The binder covered a surface of a thioredoxin-dependent peroxiredoxin from Thermoproteaceae that was made mostly of loops. One exposed loop alternated glycines with leucine, isoleucine and methionine, and lysines, an arginine and a few prolines lay around it.

The target had the sequence MVKEGEEAPNFELSDHNGSTIRLSDYRGRWIVLYFFPKAFTPGCTIETKEFSRLWDELEKMGVTVFGISTDSVETQRKFAEKYGVKFKLLSDHDKNASKAYGVLGLIGMAERVTFIINPEGKVVKVIKGVKPDEHPVKALEYLRAVIKVNK

The starting design, a minibinder of 93 residues, had the sequence EKKVKVNKDYKSNEDIDYPDAVQDQYLAALMEFYSEPLEPGQEKSKTYTLEGDGKTHTVTFTKRIEEDETINASAELDGKPAPVSEDEVLQAQ

Structure prediction before any mutation:
């Protein structure tokens, strides 16, 4: 699994709208990249709703949020539409990004792990082993401590 | 506050594609098993049949509740030791 201090592996994936997202194009921004096992499951729904609840504050801080799973683009689109997701959900259907981050679990699903990536493209925080609704809260808590709005 | 311990020594198996139906049944079985109450000091195992690729798969989940209420969780898939997600076990609580 990718560790704190390591370069975030690059990827090129479709988002839920069919647009191509290349991680390296987001240098200069803080990124929350949250892997989740499977769309429409209770835990993934709770986690995505909590990120959506916090999204306005994250956006005002200049933070980009990506949710990522091995679901298809079509499944991510349906998931985003049902819950009114305002950030991007990425389809890692070929599992290559999940493998590169070391979060591909058993049964071909990603493990629930959140990476915070700094503007230089390095992973600076890894969040795992907590309840689904705690991933967004802990990400925001960390980002509040490291991002100064008045600077 | 509940704590979960899982076997951490397994790497993911990237070479096996499981269809959506098998993944859905796996998650449903996990949630069913780990949501059932169990007293401290007790251990329970249950085997589930998963179908969806023209084959039958079996998963056996095991949990043991320690005196401090820590949940020890393990899984076996098709007769082989397999990791279980701490996050999914916690969610079942």
């Amino acid at each position: 699994m990718v560790k704190e201090g390591e370069e975030a592996p690059n990827f090129e994936l479709s988002d839920h709208n069919g647009s191509t997202i290349r991680l390296s194009d987001y240098r200069g921004r803080w990124i929350v990249l949250y892997f989740f096992p499977k769309a429409f499951t209770p835990g993934c729904t709770i986690e995505t709703k909590e990120f959506s609840r916090l999204w306005d504050e994250l956006e005002k801080m200049g933070v980009t949020v990506f949710g990522i799973s091995t679901d298809s683009v079509e499944t991510q689109r349906k998931f985003a539409e049902k819950y009114g997701v305002k950030f991007k959900l990425l389809s890692d259907h070929d599992k290559n990004a999940s493998k590169a981050y070391g979060v591909l679990g058993l049964i071909g699903m990603a493990e629930r792990v959140t990476f915070i990536i700094n503007p230089e493209g390095k992973v600076v925080k890894v969040i795992k082993g907590v309840k689904p609704d705690e991933h967004p809260v802990k990400a925001l808590e960390y980002l509040r401590a490291v991002i100064k709005v008045n600077k | 506050e509940k704590k979960v311990k899982v076997n951490k020594d397994y790497k993911s198996n990237e070479d096996i594609d499981y269809p959506d139906a098998v993944q859905d049944q796996y998650l449903a079985a996990l949630m069913e098993f780990y949501s059932e109450p169990l007293e401290p000091g007790q251990e329970k195992s249950k085997t589930y049949t998963l179908e969806g690729d023209g084959k039958t798969h079996t998963v056996t989940f095991t949990k043991r509740i320690e005196e401090d209420e820590t949940i020890n969780a393990s899984a076996e898939l098709d007769g082989k030791p397999a990791p279980v997600s701490e996050d999914e076990v916690l969610q079942a609580q």

All structures and outcomes here were computed, and none was confirmed by experiment. Each candidate was made from the running best and compared with it, and replacements always refer to the binder.

The first candidate carried Q91M, in the binder's second helix. The glutamine had rested against target G43 and P132, hydrogen bonding to the G43 backbone and to target R112. The replacement was predicted to be harmless but brought no gain, so the starting design stayed. Methionine kept the packing and gave up the hydrogen bonds, which suggested that these were worth little or that a nonpolar contact made up for them.

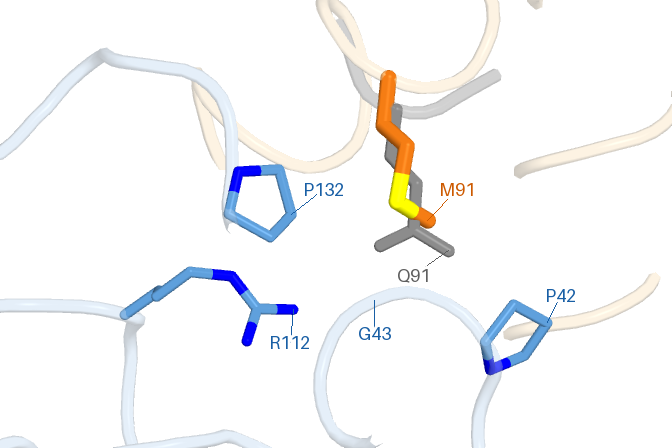
Q91M is shown near target G43, R112 and P132, with the old side chain in gray, the new one in orange and target residues in blue. Only one of the repeated predictions is pictured each time, with dashes for its possible hydrogen bonds; the text follows the consensus of the predictions, so the two can differ.

D20Y altered the first helix, where the aspartate had formed a salt bridge with target K38. The modelled interface deteriorated sharply, and the candidate was discarded. The binder could no longer be placed reliably on the target. Tyrosine removed the charge that complemented the lysine, and its ring may also have been too bulky for the site.

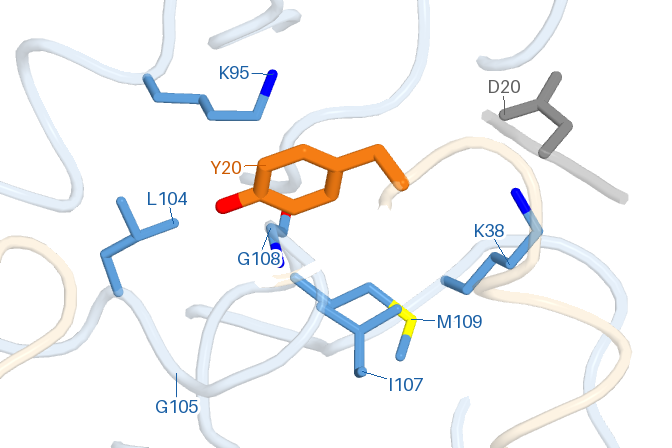
D20Y is overlaid on the earlier design's pose, near target K38, I107 and M109.

A82G+E88H combined a strand position that had lain against target L106 with a second-helix position that had only grazed target P37. This candidate ranked higher and became the running best. G82 made no lasting contact, whereas H88 settled against P37. An imidazole ring plausibly suited the nonpolar proline better than a carboxylate had, although neither replacement was tried alone.

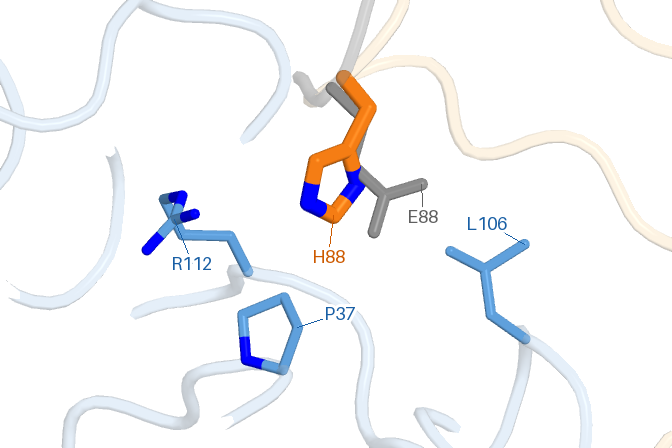
E88H is shown with target P37, L106 and R112.

In S12V+L27F, the loop serine had hydrogen bonded to the backbone of target L104, and the first-helix leucine had packed against target K38 and M109. The pair was predicted to impair binding severely and was dropped. No dependable binding arrangement emerged. Valine lacked the serine's hydroxyl and phenylalanine may have crowded the helix face, so either could have been responsible.

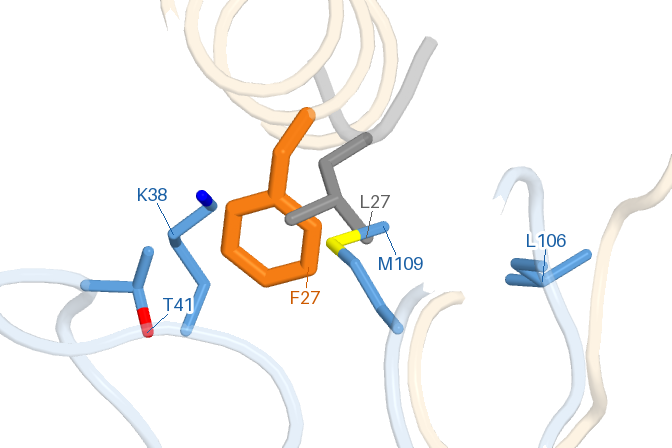
L27F is shown with target K38, T41, L106 and M109.

Y10K+Q23N replaced a loop tyrosine that had brushed target G105 and I107, along with a glutamine in the first helix. Q23 had packed against target K38, I107 and M109 while hydrogen bonding to K38 and the I107 backbone. The modelled interaction got much weaker, and the running best was kept. The binder's position became uncertain. Asparagine, one methylene shorter, may have failed to reach the glutamine's partners, but the new charge at position 10 could also have contributed.

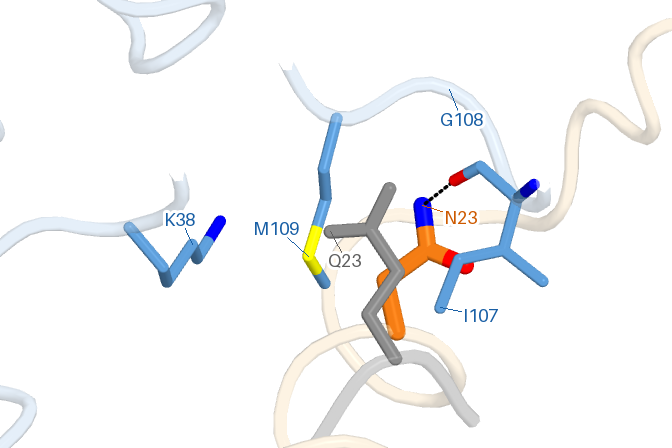
Q23N is shown with target K38, I107, G108 and M109.

L27A+L77I changed the leucine lying against target K38 and M109 and a strand leucine at the fringe of target I107. The candidate ranked far lower and was set aside. It had no well-defined pose. Alanine probably left a gap beside M109, and both a larger and a smaller residue at position 27 had now fared badly, though each was accompanied by another replacement.

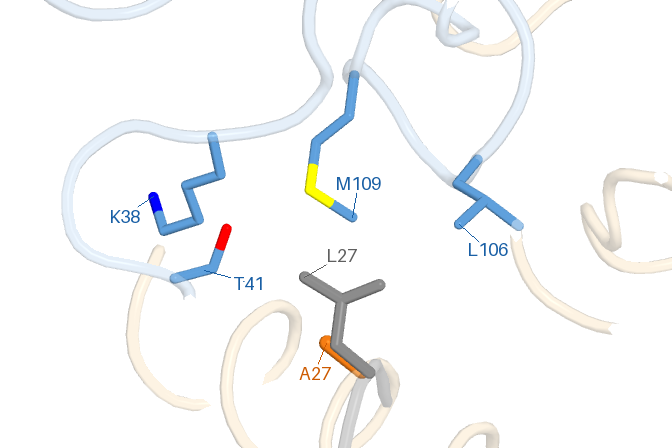
L27A is overlaid on the earlier design's pose, near target K38, T41, L106 and M109.

The next candidate was E14D+V59I+P83A+Q91M. In the running best, E14 in a loop and V59 in a strand had no stable target contact, the loop residue P83 lay on target L106 and I107, and Q91 lay on target P132. The modelled interface improved, and all four replacements were carried forward. D14 just reached target K99, I59 stayed clear of the target, A83 only skimmed L106, and M91 packed against both G43 and P132. Elsewhere, binder Y26 gained packing on target L106 and M109, and binder L77 on target I107. The binder may have seated itself better on the hydrophobic loop, but no single replacement could be credited, and Q91M alone had been neutral earlier.

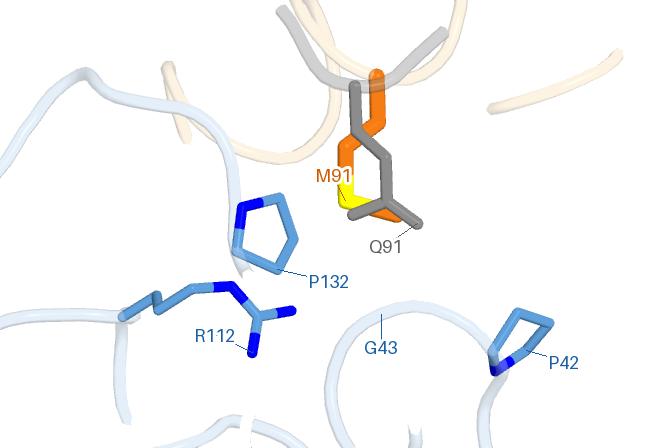
Q91M is shown with target P42, G43, R112 and P132.

Y18V replaced a loop tyrosine that had lain over target I107 and G108. It was predicted to be very harmful and was not retained. The modelled complex lost its defined arrangement. Because glycine leaves the backbone exposed, a broad ring can lie close against it, and the short, branched valine probably could not cover the same surface.

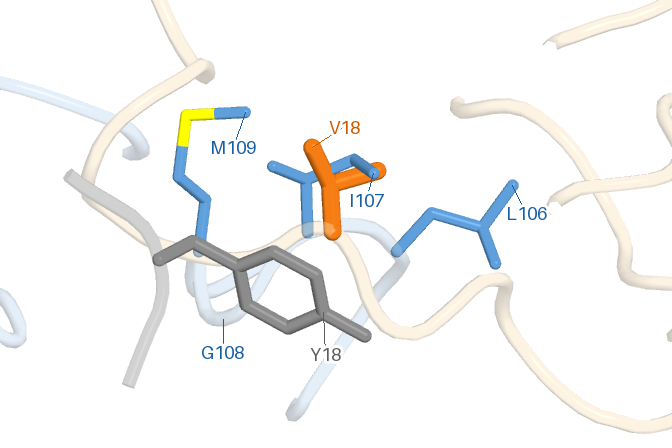
Y18V is overlaid on the earlier design's pose, near target L106, I107, G108 and M109.

A83Y put an aromatic ring where alanine had made only glancing contact with target L106. The modelled interaction got weaker, so alanine stayed. The tyrosine packed against target E111 and hydrogen bonded to it, yet these contacts brought no net benefit. Its bulk may have interfered with the fit around the neighboring hydrophobic loop.

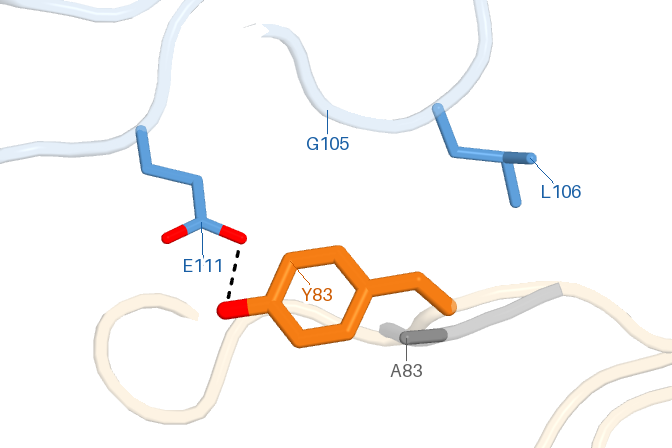
A83Y is shown with target G105, L106 and E111.

Q23K exchanged the glutamine that had hydrogen bonded to target K38 and the I107 backbone while packing against both residues and M109. The replacement was predicted to impair binding and was rejected. Lysine still lay against K38 and M109, and binder D20 gained packing on K38, but the hydrogen bonds and the I107 contact were gone. An amide can both donate and accept hydrogen bonds, whereas lysine only donates and here placed a positive charge beside another. Together with the asparagine candidate, this suggested that the site needed both the amide and its reach.

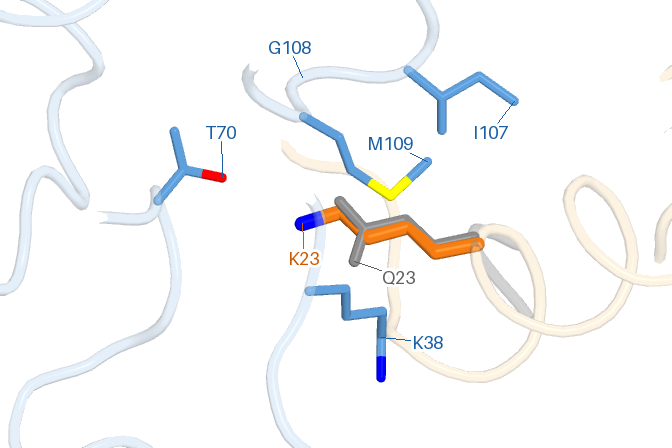
Q23K is shown with target K38, I107, G108 and M109.

D15R+Y18H altered two loop residues, an aspartate that had formed a salt bridge with target K99 and the tyrosine covering target I107 and G108. This candidate ranked lower and went no further. R15 merely grazed target L106, H18 held no persistent contact, and binder S12 lost its packing on target L104. The charge reversal and the smaller, more polar ring were both plausible causes, the latter in keeping with the result for valine.

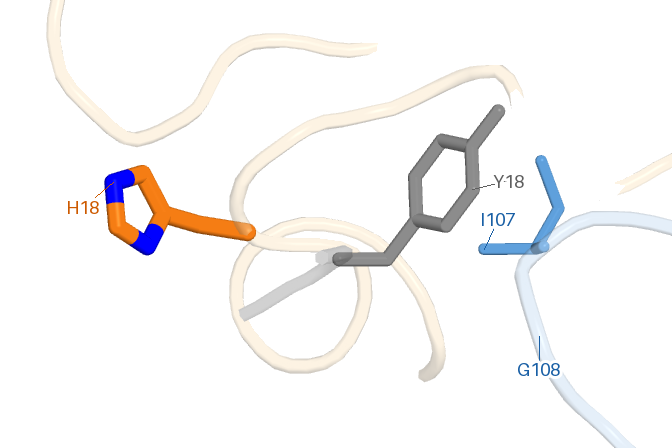
Y18H is shown with target I107 and G108.

D53N removed a negative charge from a loop residue that had no regular contact with the target. It was predicted to be helpful, and the candidate became the running best. N53 did not engage the target either. Elsewhere, binder Y10 gained packing on target G105, the backbones of binder S12 and target L104 became hydrogen bonded, and binder D14 formed a backbone hydrogen bond with target K99. The effect was presumably indirect, and the contacts did not explain how it arose.

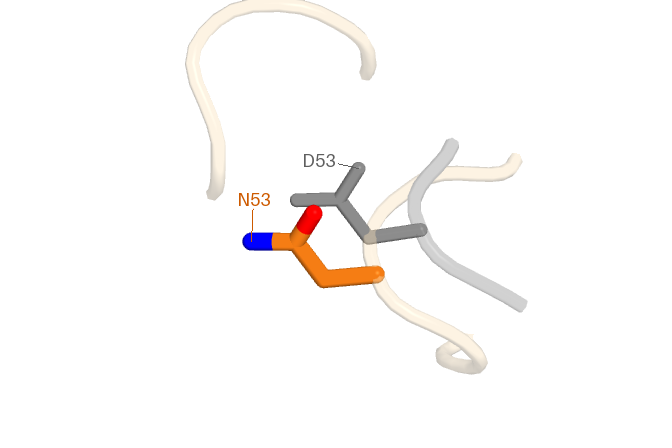
D53N is shown with no target residue close enough to be drawn.

L50V shortened a strand leucine that had only lightly touched target I107. The modelled interface deteriorated greatly, and the leucine was kept. Valine made no consistent contact, and the newly gained interactions of binder Y10, S12 and D14 disappeared. So slight an original contact hardly accounted for the loss, and L50 may instead have supported the binder's own packing behind the interface.

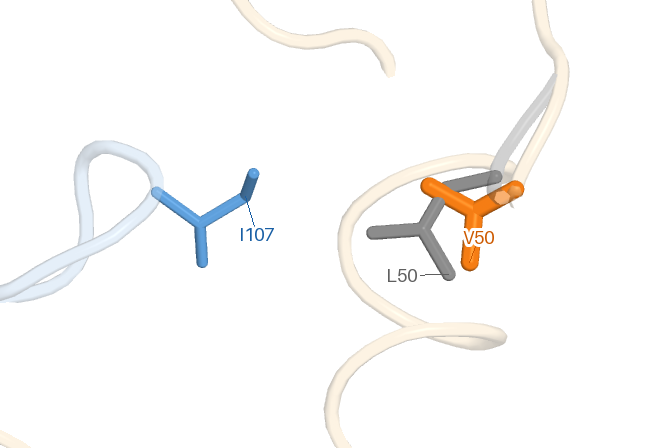
L50V is shown with target I107.

In Y26L+I59F, the first-helix tyrosine had spanned target L106, I107 and M109, while the strand isoleucine had just reached L106. The pair was predicted to be strongly harmful and was abandoned. No reliable pose was obtained. Leucine may have been too small to cover the hydrophobic loop, or phenylalanine too large to fit within the binder.

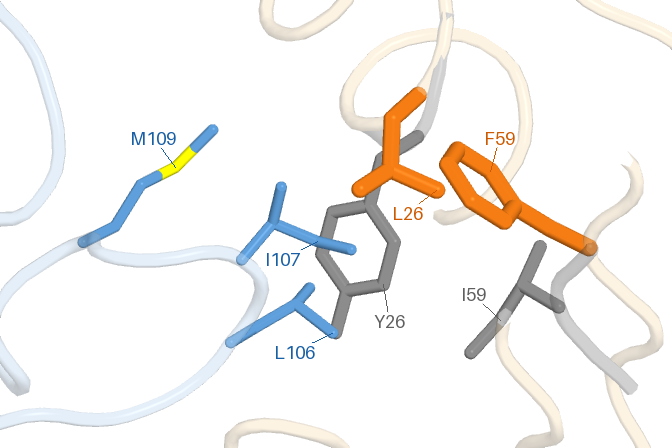
Y26L+I59F is shown with target L106, I107 and M109.

K11E+D15N changed a loop lysine that had rested on target G102 and the aspartate paired with target K99. The modelled interaction became far weaker, leaving the running best unchanged. Neither new residue kept hold of the target. Binder L27 gained packing on target K38, but the backbone hydrogen bonds of binder S12, D14 and I16 with target L104, K99 and K95, respectively, were lost. The salt bridge may have anchored this whole loop, although K11E could have shared the blame.

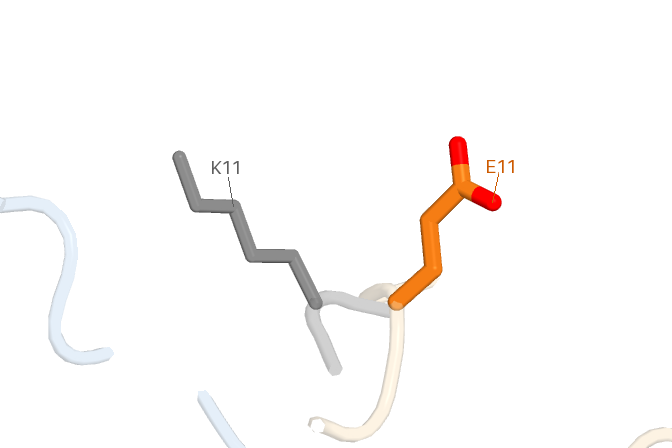
K11E is shown with the old binder overlaid on the new pose and no target residue close enough to be drawn.

S12Y+A83W enlarged two small loop residues. The serine had packed on target L104 and shared a backbone hydrogen bond with it, and the alanine had skimmed target L106. The candidate ranked much lower and was not adopted. Y12 spread over target L104, G105 and L106 without the backbone bond, and W83 lay against target G105 and E111. Binder D14 traded its backbone bond to target K99 for a salt bridge, while binder D15 lost its own bridge and Y10 left G105. The large rings seemed to have gained packing at the cost of displacing the binder loop.

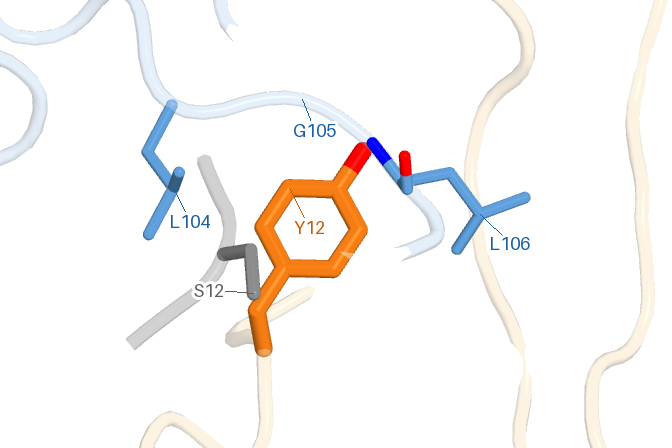
S12Y is shown with target L104, G105 and L106.

D17N neutralized a loop aspartate lying at the edge of target H93 and K95. The replacement was predicted to impair binding, and the aspartate remained. N17 hydrogen bonded to K95, but binder Y10 lost its packing on target G105, and binder S12 and D14 lost their backbone bonds. A negative charge near the lysine may have steadied the loop more than a neutral hydrogen bond could.

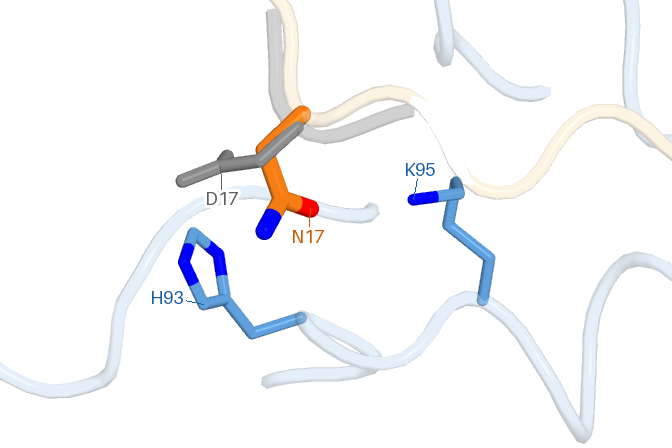
D17N is shown with target H93 and K95.

N13F+L50V replaced a loop asparagine that had formed a backbone hydrogen bond with target K99, together with the leucine bordering target I107. The modelled interface deteriorated severely, and the candidate was discarded. The binder had no settled position on the target. Since L50V alone had been very harmful in the predictions, little could be concluded about the phenylalanine.

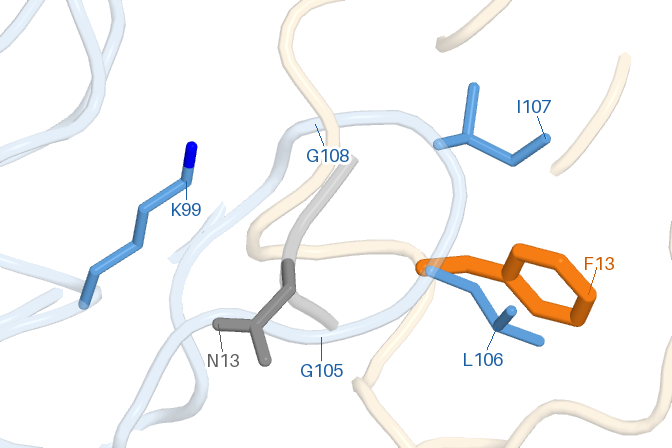
N13F is overlaid on the earlier design's pose, near target K99, G105, L106, I107 and G108.

The best design overall was the candidate that introduced D53N, and it carried E14D+D53N+V59I+A82G+P83A+E88H+Q91M relative to the start. It ranked far higher than the starting design, and its interface was predicted with confidence.

Its sequence was EKKVKVNKDYKSNDDIDYPDAVQDQYLAALMEFYSEPLEPGQEKSKTYTLEGNGKTHTITFTKRIEEDETINASAELDGKPGAVSEDHVLMAQ

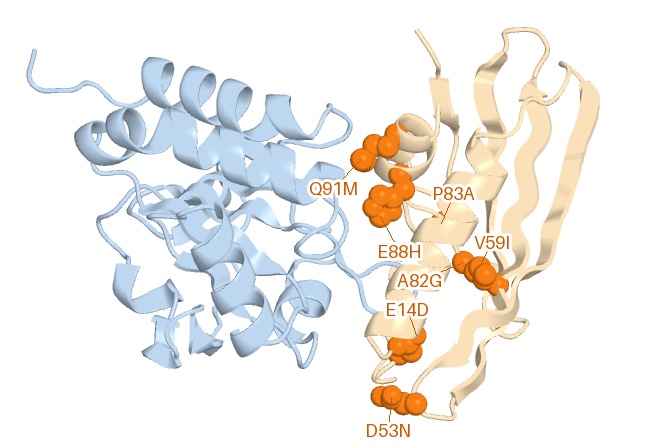
The whole final complex is shown with the target in pale blue, the binder in pale orange and the side chains that differ from the start as orange spheres.

Taken together, the predictions favored a binder that covered target L106 to M109 with aromatic and aliphatic side chains. Binder Y18 lay over I107 and G108, Y26 spanned L106, I107 and M109, and L27 and L77 completed the cover, with L50 probably supporting it. The evidence was most direct for Y18 and L50, which were each replaced alone. Beside this patch, the predictions favored an acid at binder position 20 and a glutamine at 23 for target K38.

Along target K95 to G105, the preferred binder loop made backbone hydrogen bonds, with a small serine at position 12 and aspartates at 15 and 17 facing the lysines. On the other flank, binder S85 hydrogen bonded to target E111, D87 paired with target R112, H88 lay on target P37, and position 91 accepted glutamine or methionine. The predictions argued against shrinking the hydrophobic cover, removing the acids near target lysines, placing a positive charge beside K38, and putting large rings at binder positions 12 or 83, even when those rings made new contacts.